Side-chain replacements in a nanobody against a DUF1579 protein

The target, a DUF1579 domain-containing protein from Bacteroidota: MKTMNSMRLGMMLAGMLLMTGLKPREVPFTPKRHTIPEAKRALATSIIGRWITQTTTVAKNGSPAKSIIGSDVYQWSPDGNFIVHTAYGIGDNGPFGAMEIIGYNPETGDFSSYNFNPDGTFNIDKLTISGNTWVWTGKEVRSTGTLSADRRTLTVKHEITSDGKHYEPHMNGLLTRGAEY

The starting nanobody: QVQLVESGGGLVQAGGSLRLSCAASGRTDSIRYMGWFRQAQGKEREFVATIRRSSGSTYYTNSVKGRFTISRDDATNTVYLQMNSLKPEDTAIYYCAATASPLYGFLYDANAVRYWGQGTQVTVSS

Predicted complex (target, then binder):
Amino acid sequence: MKTMNSMRLGMMLAGMLLMTGLKPREVPFTPKRHTIPEAKRALATSIIGRWITQTTTVAKNGSPAKSIIGSDVYQWSPDGNFIVHTAYGIGDNGPFGAMEIIGYNPETGDFSSYNFNPDGTFNIDKLTISGNTWVWTGKEVRSTGTLSADRRTLTVKHEITSDGKHYEPHMNGLLTRGAEY
Amino acid sequence: QVQLVESGGGLVQAGGSLRLSCAASGRTDSIRYMGWFRQAQGKEREFVATIRRSSGSTYYTNSVKGRFTISRDDATNTVYLQMNSLKPEDTAIYYCAATASPLYGFLYDANAVRYWGQGTQVTVSS
Repeated sequence: MKTMNSMRLGMMLAGMLLMTGLKPREVPFTPKRHTIPEAKRALATSIIGRWITQTTTVAKNGSPAKSIIGSDVYQWSPDGNFIVHTAYGIGDNGPFGAMEIIGYNPETGDFSSYNFNPDGTFNIDKLTISGNTWVWTGKEVRSTGTLSADRRTLTVKHEITSDGKHYEPHMNGLLTRGAEY
Repeated sequence: QVQLVESGGGLVQAGGSLRLSCAASGRTDSIRYMGWFRQAQGKEREFVATIRRSSGSTYYTNSVKGRFTISRDDATNTVYLQMNSLKPEDTAIYYCAATASPLYGFLYDANAVRYWGQGTQVTVSS
């Protein structure tokens, strides 16, 4: 059948339930938060909110540093198992947006960062949170964030590598809490 | 890792033409833009032209528009810069440059370039 198959299939299944007199099984709605230990959840919660982000290149190759401004919003998912991060910026060639999902992996005891990039590509970074330090480690980029004591600023160093062993500075981010409502 | 190898530089009289080539090898799957920057003696490295790998969209600095043309050969991961109507002020070292996905806000900024070629000298005599 054609392009509407999933919507029509869903409606036909609901119709079958009503016609047969079958009731959907009631499932207890008590979502467990056991996938994130309380200490890890408290650490991860420190990033929640709206941030105004200044991203600045590291001056090199005879060129001065340049900056762009963006916004980053972090929210817990309704079930409390993921952080949803939406990003927006205006670069030198126009506006861009991205999304990140942060989840906890109980088998490793670490977080994962699932990134949906402005050009439609996807990547996964390891995310370690210890004290006020956040480290995203990807294949070619490592980002180290330091949260201020008052939790109102997050300073990020973005580093690049060609061999996975030696890293060099690339860009810096400064995230400052936006207005609350 | 990505390696970029340029060729095609040289000495040419004003009004002449040169064609630069840059071939990319290695793990090129992260490259989104390939193009050219240039650096004249005593000046900052400046953006010249770039092409987006996925769409073929081209971007030029104003001083080269209408004189320079960037193009690509996707089968060989190679970009070309056709430089026509060359002027003495075009004299510089020309660097092949590649940018990657995580650096979306800084297309024209030399500091955001992920991979550089070794550079090739272009000298335009009057």

The site is a set of target strands carrying Thr55, Thr57, Ile68, Phe96 and Met171, bordered by loops that present Asp92, Asp119, Glu140 and the stretch from Val58 to Ala65. The nanobody meets it mainly through CDR3, with help from CDR1 and the framework. All structures and outcomes here come from prediction, and no binding was measured. Residues are numbered sequentially along each chain, without an antibody numbering scheme. Every replacement is in the nanobody, and each candidate is built on and compared with the current lead, initially the starting design.

1. Threonine in place of Tyr104, with phenylalanine in place of Tyr108, both in CDR3, is predicted to strengthen binding. Thr104 still rests against the target's Phe96 and Pro118 but gives up the tyrosine's hydrogen bond to Asp119. Phe108 keeps the backbone hydrogen bond to target Asp92 and the packing on Asp92 and Asn93. Neither hydroxyl of the old tyrosines seems essential, though the gain cannot be assigned to either change. This becomes the current lead.

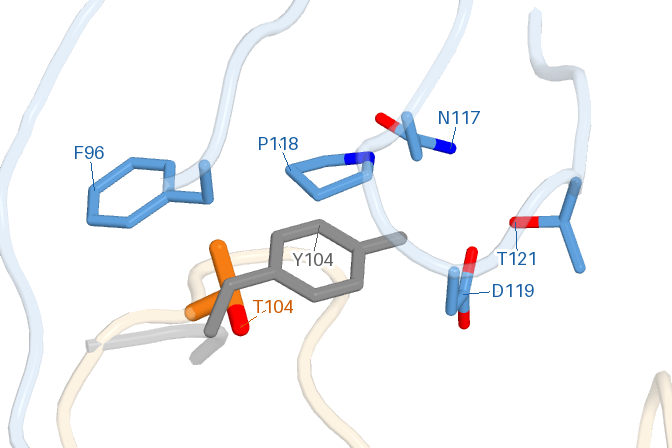
Threonine in place of Tyr104 near target Phe96, Pro118 and Asp119, with the old side chain gray, the new one orange and target residues blue. Throughout, dashed lines are the polar contacts of just the one model drawn; the text goes by what most predictions agree on, which may be fewer bonds.

2. With tyrosine in place of Ser30 in CDR1 and asparagine in place of Ala112 in CDR3, computed binding goes down sharply. The serine lay against target Glu140, and the ring also reaches Lys139, Ser162 and Asp163. Position 112 only grazes the target either way. The contacts do not explain the loss, and the lead stands.

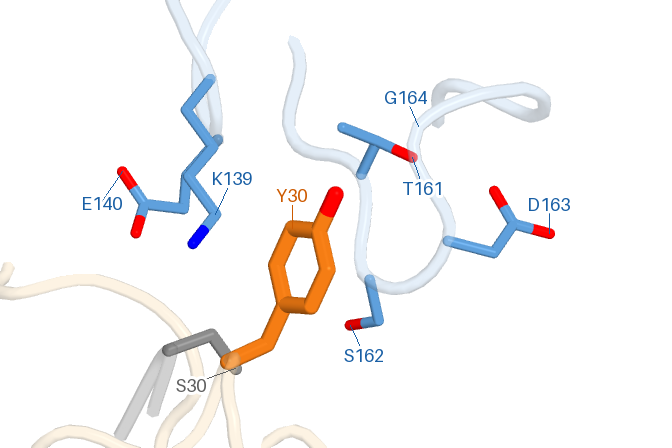
Tyrosine in place of Ser30, with target Lys139, Glu140, Ser162 and Asp163.

3. Alanine in place of Pro102 and asparagine in place of Phe108 are expected to reduce affinity greatly. The proline's packing on target Val141 disappears, and Asn108 holds Asp92 but lets go of Asn93. The nanobody's Thr104 also leaves target Phe96 and Pro118, so removing the rigid proline may have loosened CDR3.

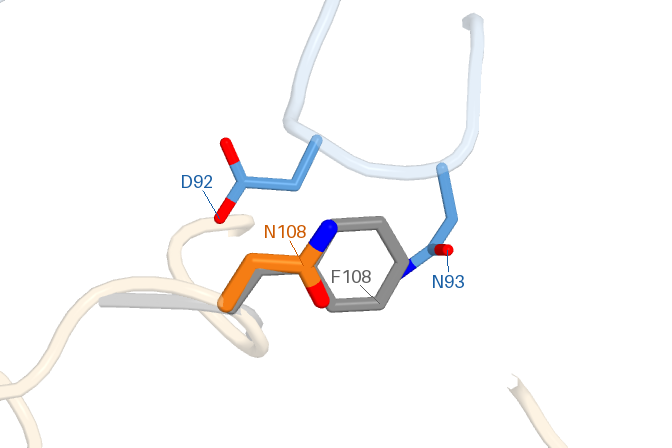
Asparagine in place of Phe108, beside target Asp92 and Asn93.

4. The candidate with asparagine in place of Phe106 and glutamine in place of Asp109 is predicted to bind far worse, and cannot be placed reliably. In the lead, Phe106 lies across the target's Thr55, Thr57, Lys66, Ser67, Ile68 and Met171, while Asp109 hydrogen-bonds to Thr57 and sits against Lys66. A small polar amide probably covers that patch poorly, and glutamine removes a negative charge beside the lysine.

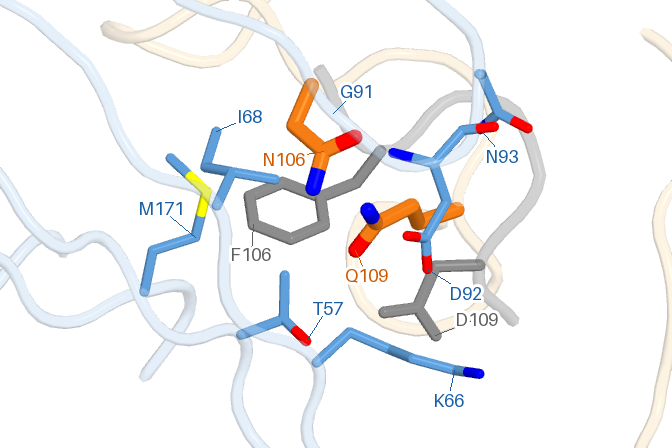
Asparagine in place of Phe106 and glutamine in place of Asp109, with target Thr57, Lys66, Ile68 and Met171.

5. Lysine in place of Phe108, together with serine in place of Asp109, is predicted to weaken binding severely. No dependable complex emerges. Serine may be too short to reproduce the aspartate's contacts with target Thr57 and Lys66, but this pair alone cannot tell us which replacement is responsible.

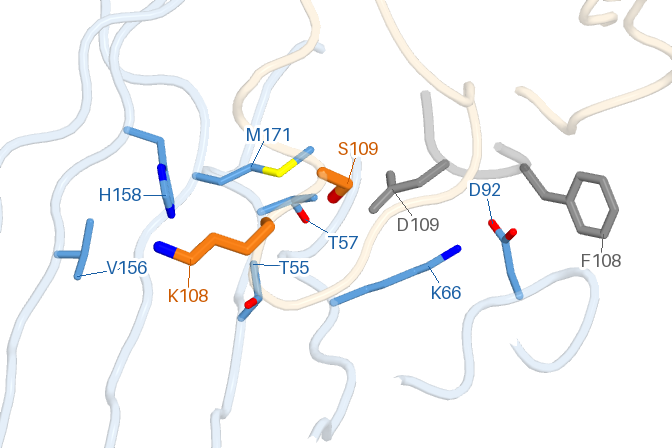
Lysine in place of Phe108 and serine in place of Asp109, laid onto the lead's pose near target Thr57, Lys66 and Asp92.

6. Computed binding goes down steeply with glycine in place of Tyr33 in CDR1 and arginine in place of Leu103 in CDR3. The binding mode becomes uncertain. Leu103 packed on target His158 and Met171, a plausibly awkward spot for a long, charged side chain. Tyr33 only brushed target Asp119, though it may support the nanobody's own loops.

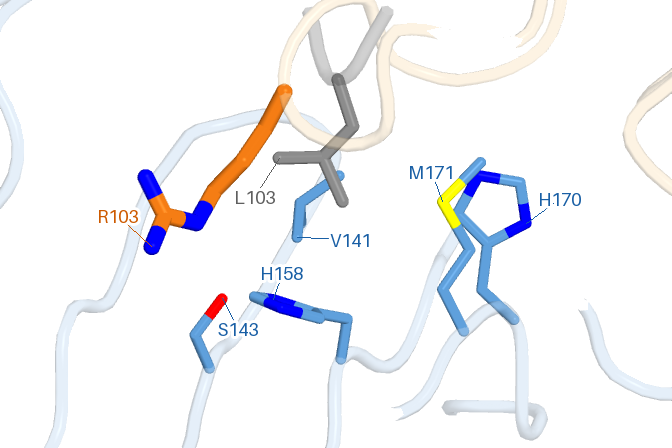
Arginine in place of Leu103, laid onto the lead's pose near target His158, His170 and Met171.

7. Tyrosine in place of Asp29 in CDR1, with aspartate in place of Phe108, is predicted to bind much worse. The model settles on no trustworthy arrangement. The first replacement removes a salt bridge to target Lys139, and the second would put a carboxylate beside target Asp92, so both could be electrostatically costly.

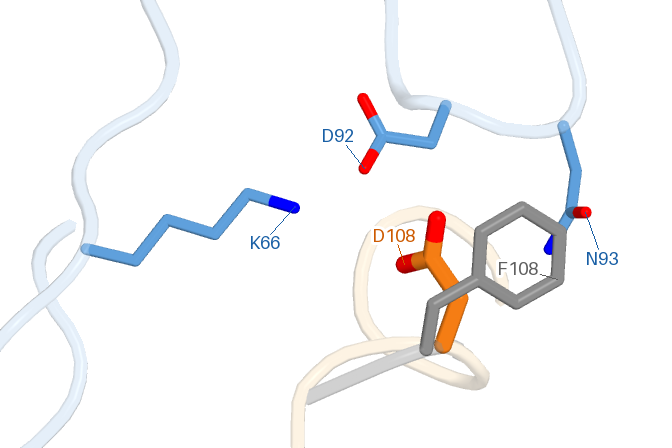
Aspartate in place of Phe108, with target Lys66, Asp92 and Asn93.

8. Glutamate in place of Gly105 in CDR3 is expected to reduce affinity. The glycine made a main-chain hydrogen bond with target Asp92. Glutamate loses it and hardly reaches Asn93 and Pro118, while the neighboring Thr104 slips off target Phe96 and Pro118. An acid may be unwelcome so near the target's Asp92 and Asp119.

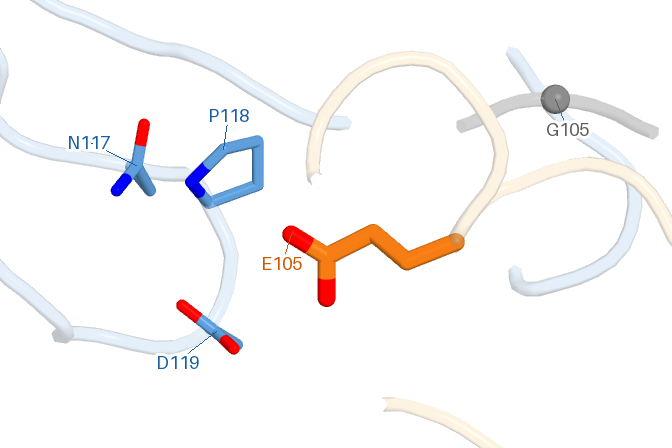
Glutamate in place of Gly105 near target Asn117, Pro118 and Asp119, with the lead laid onto the new pose.

9. Tryptophan in place of Thr104 and tyrosine in place of Asn111, both in CDR3, are predicted to weaken binding greatly. Asn111 hydrogen-bonded to the backbone of target Lys60, Ser63 and Pro64, whereas the tyrosine lies on Thr57, Ile68 and Met171. Trp104 makes only glancing contact with target Phe96 and His158. The whole nanobody shifts, and its CDR1 salt bridges to target Lys139 and Asp119 break.

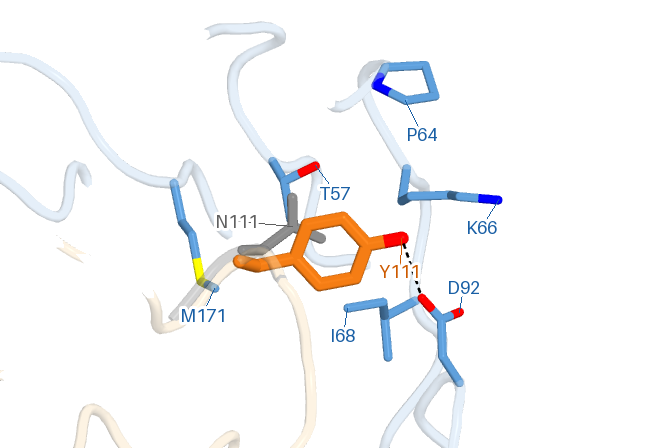
Tyrosine in place of Asn111 near target Thr57, Pro64, Ile68 and Met171, with the lead laid onto the new pose.

10. With arginine in place of Ser30 and valine in place of Phe108, the nanobody is predicted to bind far worse. Its position is too uncertain to read contacts from. Arginine might seem suited to target Glu140, but could crowd that edge, and branched valine might disturb the backbone that meets target Asp92.

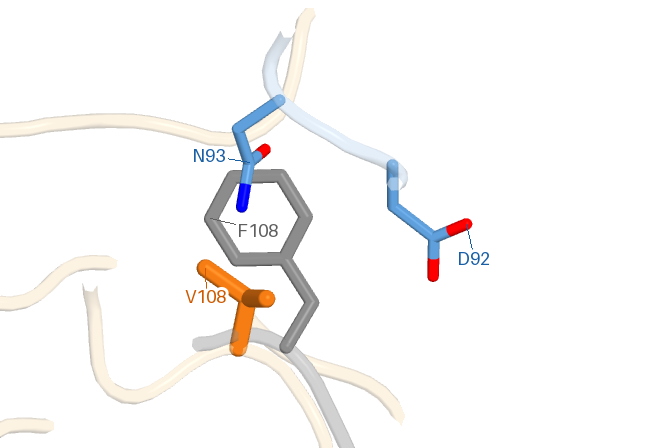
Valine in place of Phe108, next to target Asp92 and Asn93.

11. Glycine in place of Phe106 is expected to reduce affinity drastically. This replacement alone leaves no well-defined complex. It strips away the ring that covered the target's Thr55, Thr57, Ile68 and Met171 and makes the loop more flexible, which suggests that Phe106 anchors CDR3.

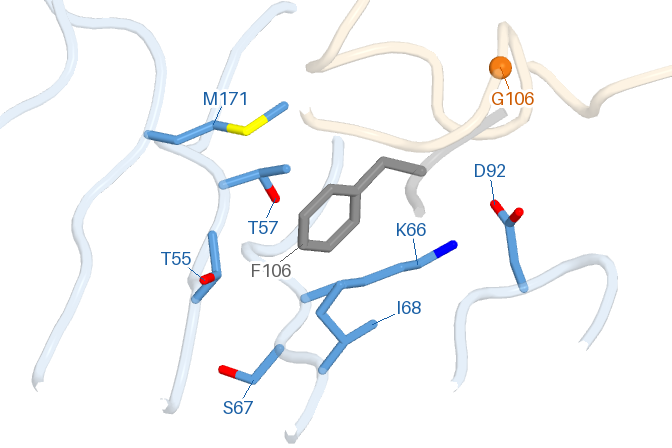
Glycine in place of Phe106, laid onto the lead's pose over target Thr55, Thr57, Ile68 and Met171.

12. Computed binding goes down a long way with tyrosine in place of Arg32 in CDR1. The arginine formed salt bridges with target Asp119 and Glu140 and a hydrogen bond to Thr121. Tyrosine merely leans on Asp119, and the nanobody's Ser54 loses its bond to that residue's backbone. This acidic corner appears to need the positive charge.

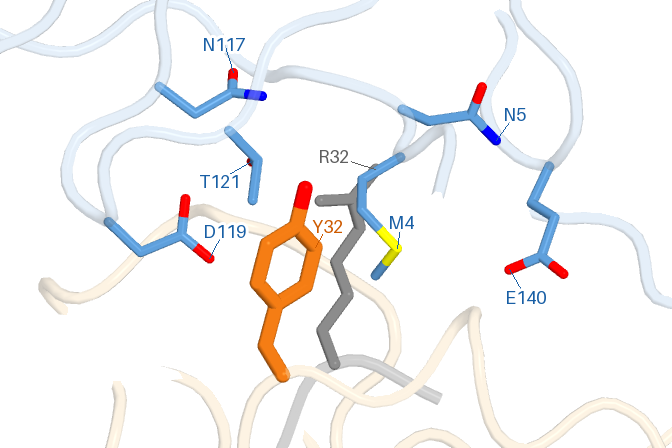
Tyrosine in place of Arg32, with target Asp119, Thr121 and Glu140.

13. Methionine in place of both Leu103 and Phe106 is predicted to weaken binding markedly. Met103 leaves target His158 and scarcely meets Met171, while Met106 retains the ring's partners except Lys66. Hydrophobicity alone seems insufficient, perhaps because flexible chains fit these surfaces less snugly.

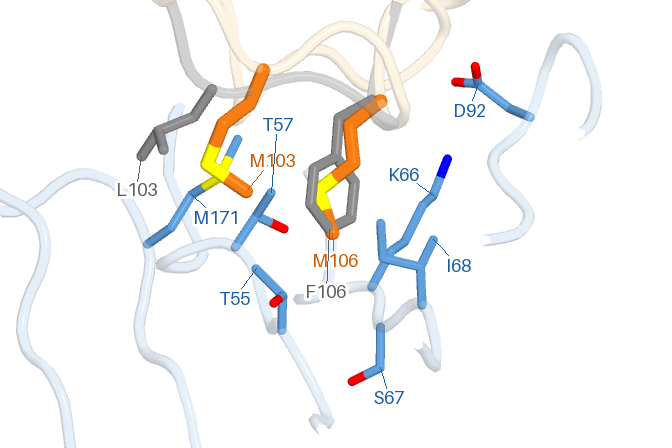
Methionine in place of Phe106 and Leu103, with target Thr55, Thr57, Ile68 and Met171.

14. Tyrosine in place of Asn111, now on its own, is predicted to bind far worse. No convincing docking remains, so this replacement is damaging even without the tryptophan of candidate 9. The compact amide bonded to the backbone of target Lys60, Ser63 and Pro64, an arrangement that a bulky ring presumably cannot copy.

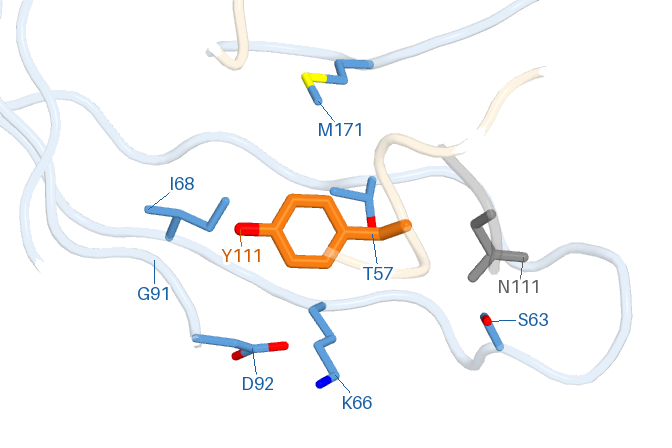
Tyrosine in place of Asn111, with target Thr57, Ser63, Lys66 and Ile68.

15. Asparagine in place of Tyr59 in CDR2, with methionine in place of Phe106, is expected to reduce affinity substantially. Tyr59 packed on target Asn93, which the shorter asparagine only skims. Met106 loses target Lys66 and Met171. Methionine again covers less than the ring, although it is never tested alone.

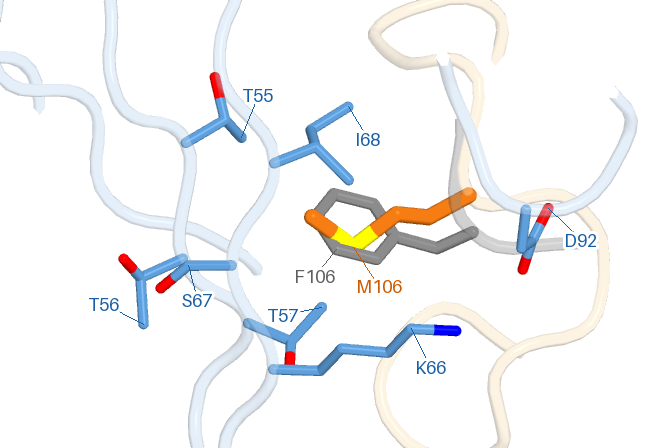
Methionine in place of Phe106, with target Thr55, Thr57, Lys66 and Ile68.

16. With leucine in place of Gly105 and tyrosine in place of Asp109, computed binding goes down heavily. The complex is poorly determined. Tyrosine removes the carboxylate that served target Thr57 and Lys66, and leucine adds bulk where the backbone meets target Asp92. Either could be the cause.

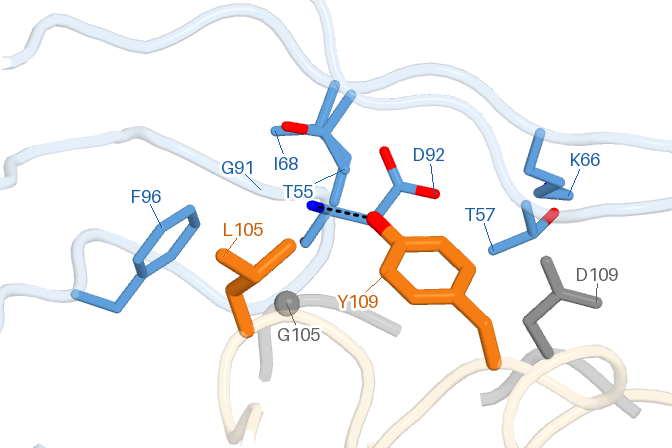
Tyrosine in place of Asp109 and leucine in place of Gly105, with target Thr57, Lys66, Asp92 and Phe96.

17. Phenylalanine in place of Gly105 is predicted to strengthen binding. Unlike glutamate, it preserves the main-chain hydrogen bond with target Asp92, and its ring packs on Ile68, Phe96 and Pro118 as the nanobody's Thr104 withdraws from the last two. The ring probably fills a hydrophobic space that glycine left open. This is the new current lead.

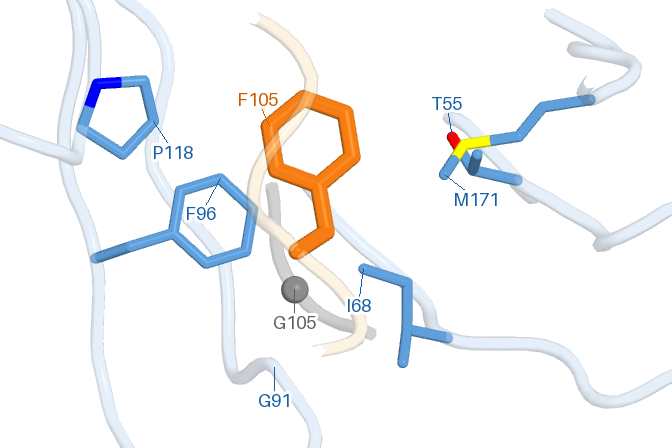
Phenylalanine in place of Gly105, with target Ile68, Phe96 and Pro118.

18. Lysine in place of Phe108 and glutamine in place of Arg114 in CDR3 are expected to enhance affinity. Lys108 keeps the backbone bond to target Asp92 and the packing on Asp92 and Asn93, and its charge may suit that acidic loop. Gln114 gives up a salt bridge to target Glu168, stays with Ile160 and Ser162, and adds a hydrogen bond to the backbone of Thr161. Their shares cannot be separated, but lysine's acceptance here casts suspicion on Ser109 in candidate 5. Both replacements are carried forward.

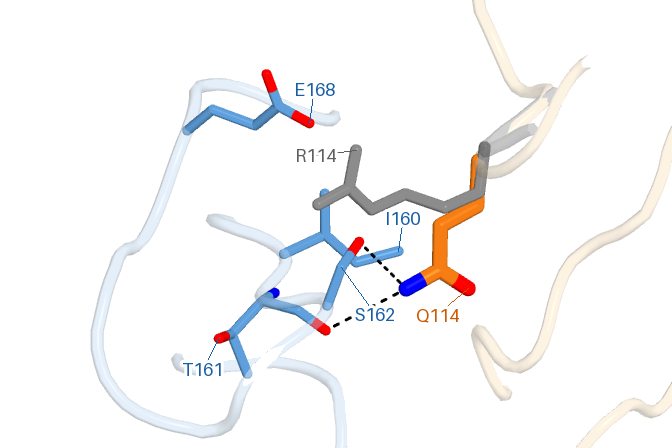
Glutamine in place of Arg114, with target Ile160, Thr161, Ser162 and Glu168.

Candidate 18 is the best design overall. It carries Thr104, Phe105, Lys108 and Gln114, has a confidently modelled interface, and is predicted to bind far better than the starting nanobody.

Its sequence: QVQLVESGGGLVQAGGSLRLSCAASGRTDSIRYMGWFRQAQGKEREFVATIRRSSGSTYYTNSVKGRFTISRDDATNTVYLQMNSLKPEDTAIYYCAATASPLTFFLKDANAVQYWGQGTQVTVSS

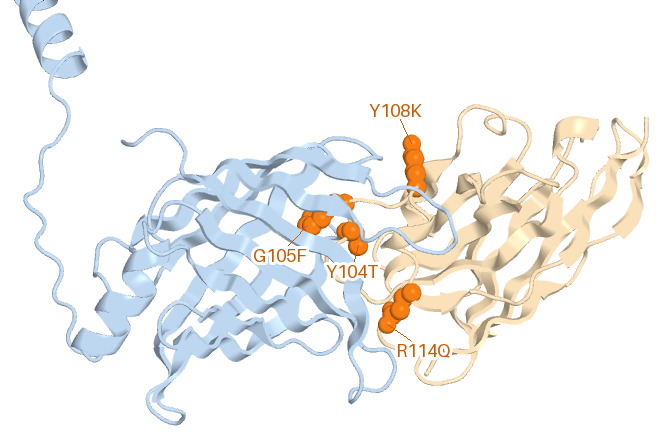
The final complex, with the target pale blue, the nanobody pale orange and the side chains that differ from the start as orange spheres.

For this target, the predictions favor a CDR3 with aromatic rings at 105 and 106, covering the target's Ile68, Phe96, Thr55, Thr57 and Met171, and with its backbone hydrogen-bonded to target Asp92. They also favor two precise polar anchors in the nanobody: Asn111 against the backbone of the target's Lys60 to Pro64 loop, and Arg32 against its Asp119. Pro102, Leu103 and Asp109 look worth keeping, though they were only replaced in pairs. There is more latitude at 104, where threonine serves, at 108, which accepts phenylalanine or lysine, and at 114, where neutral glutamine fits. The changes to avoid, on these predictions, are an acid at 105 and probably at 108, a small or flexible side chain at 106, a bulky ring at 111, and loss of the positive charge at 32.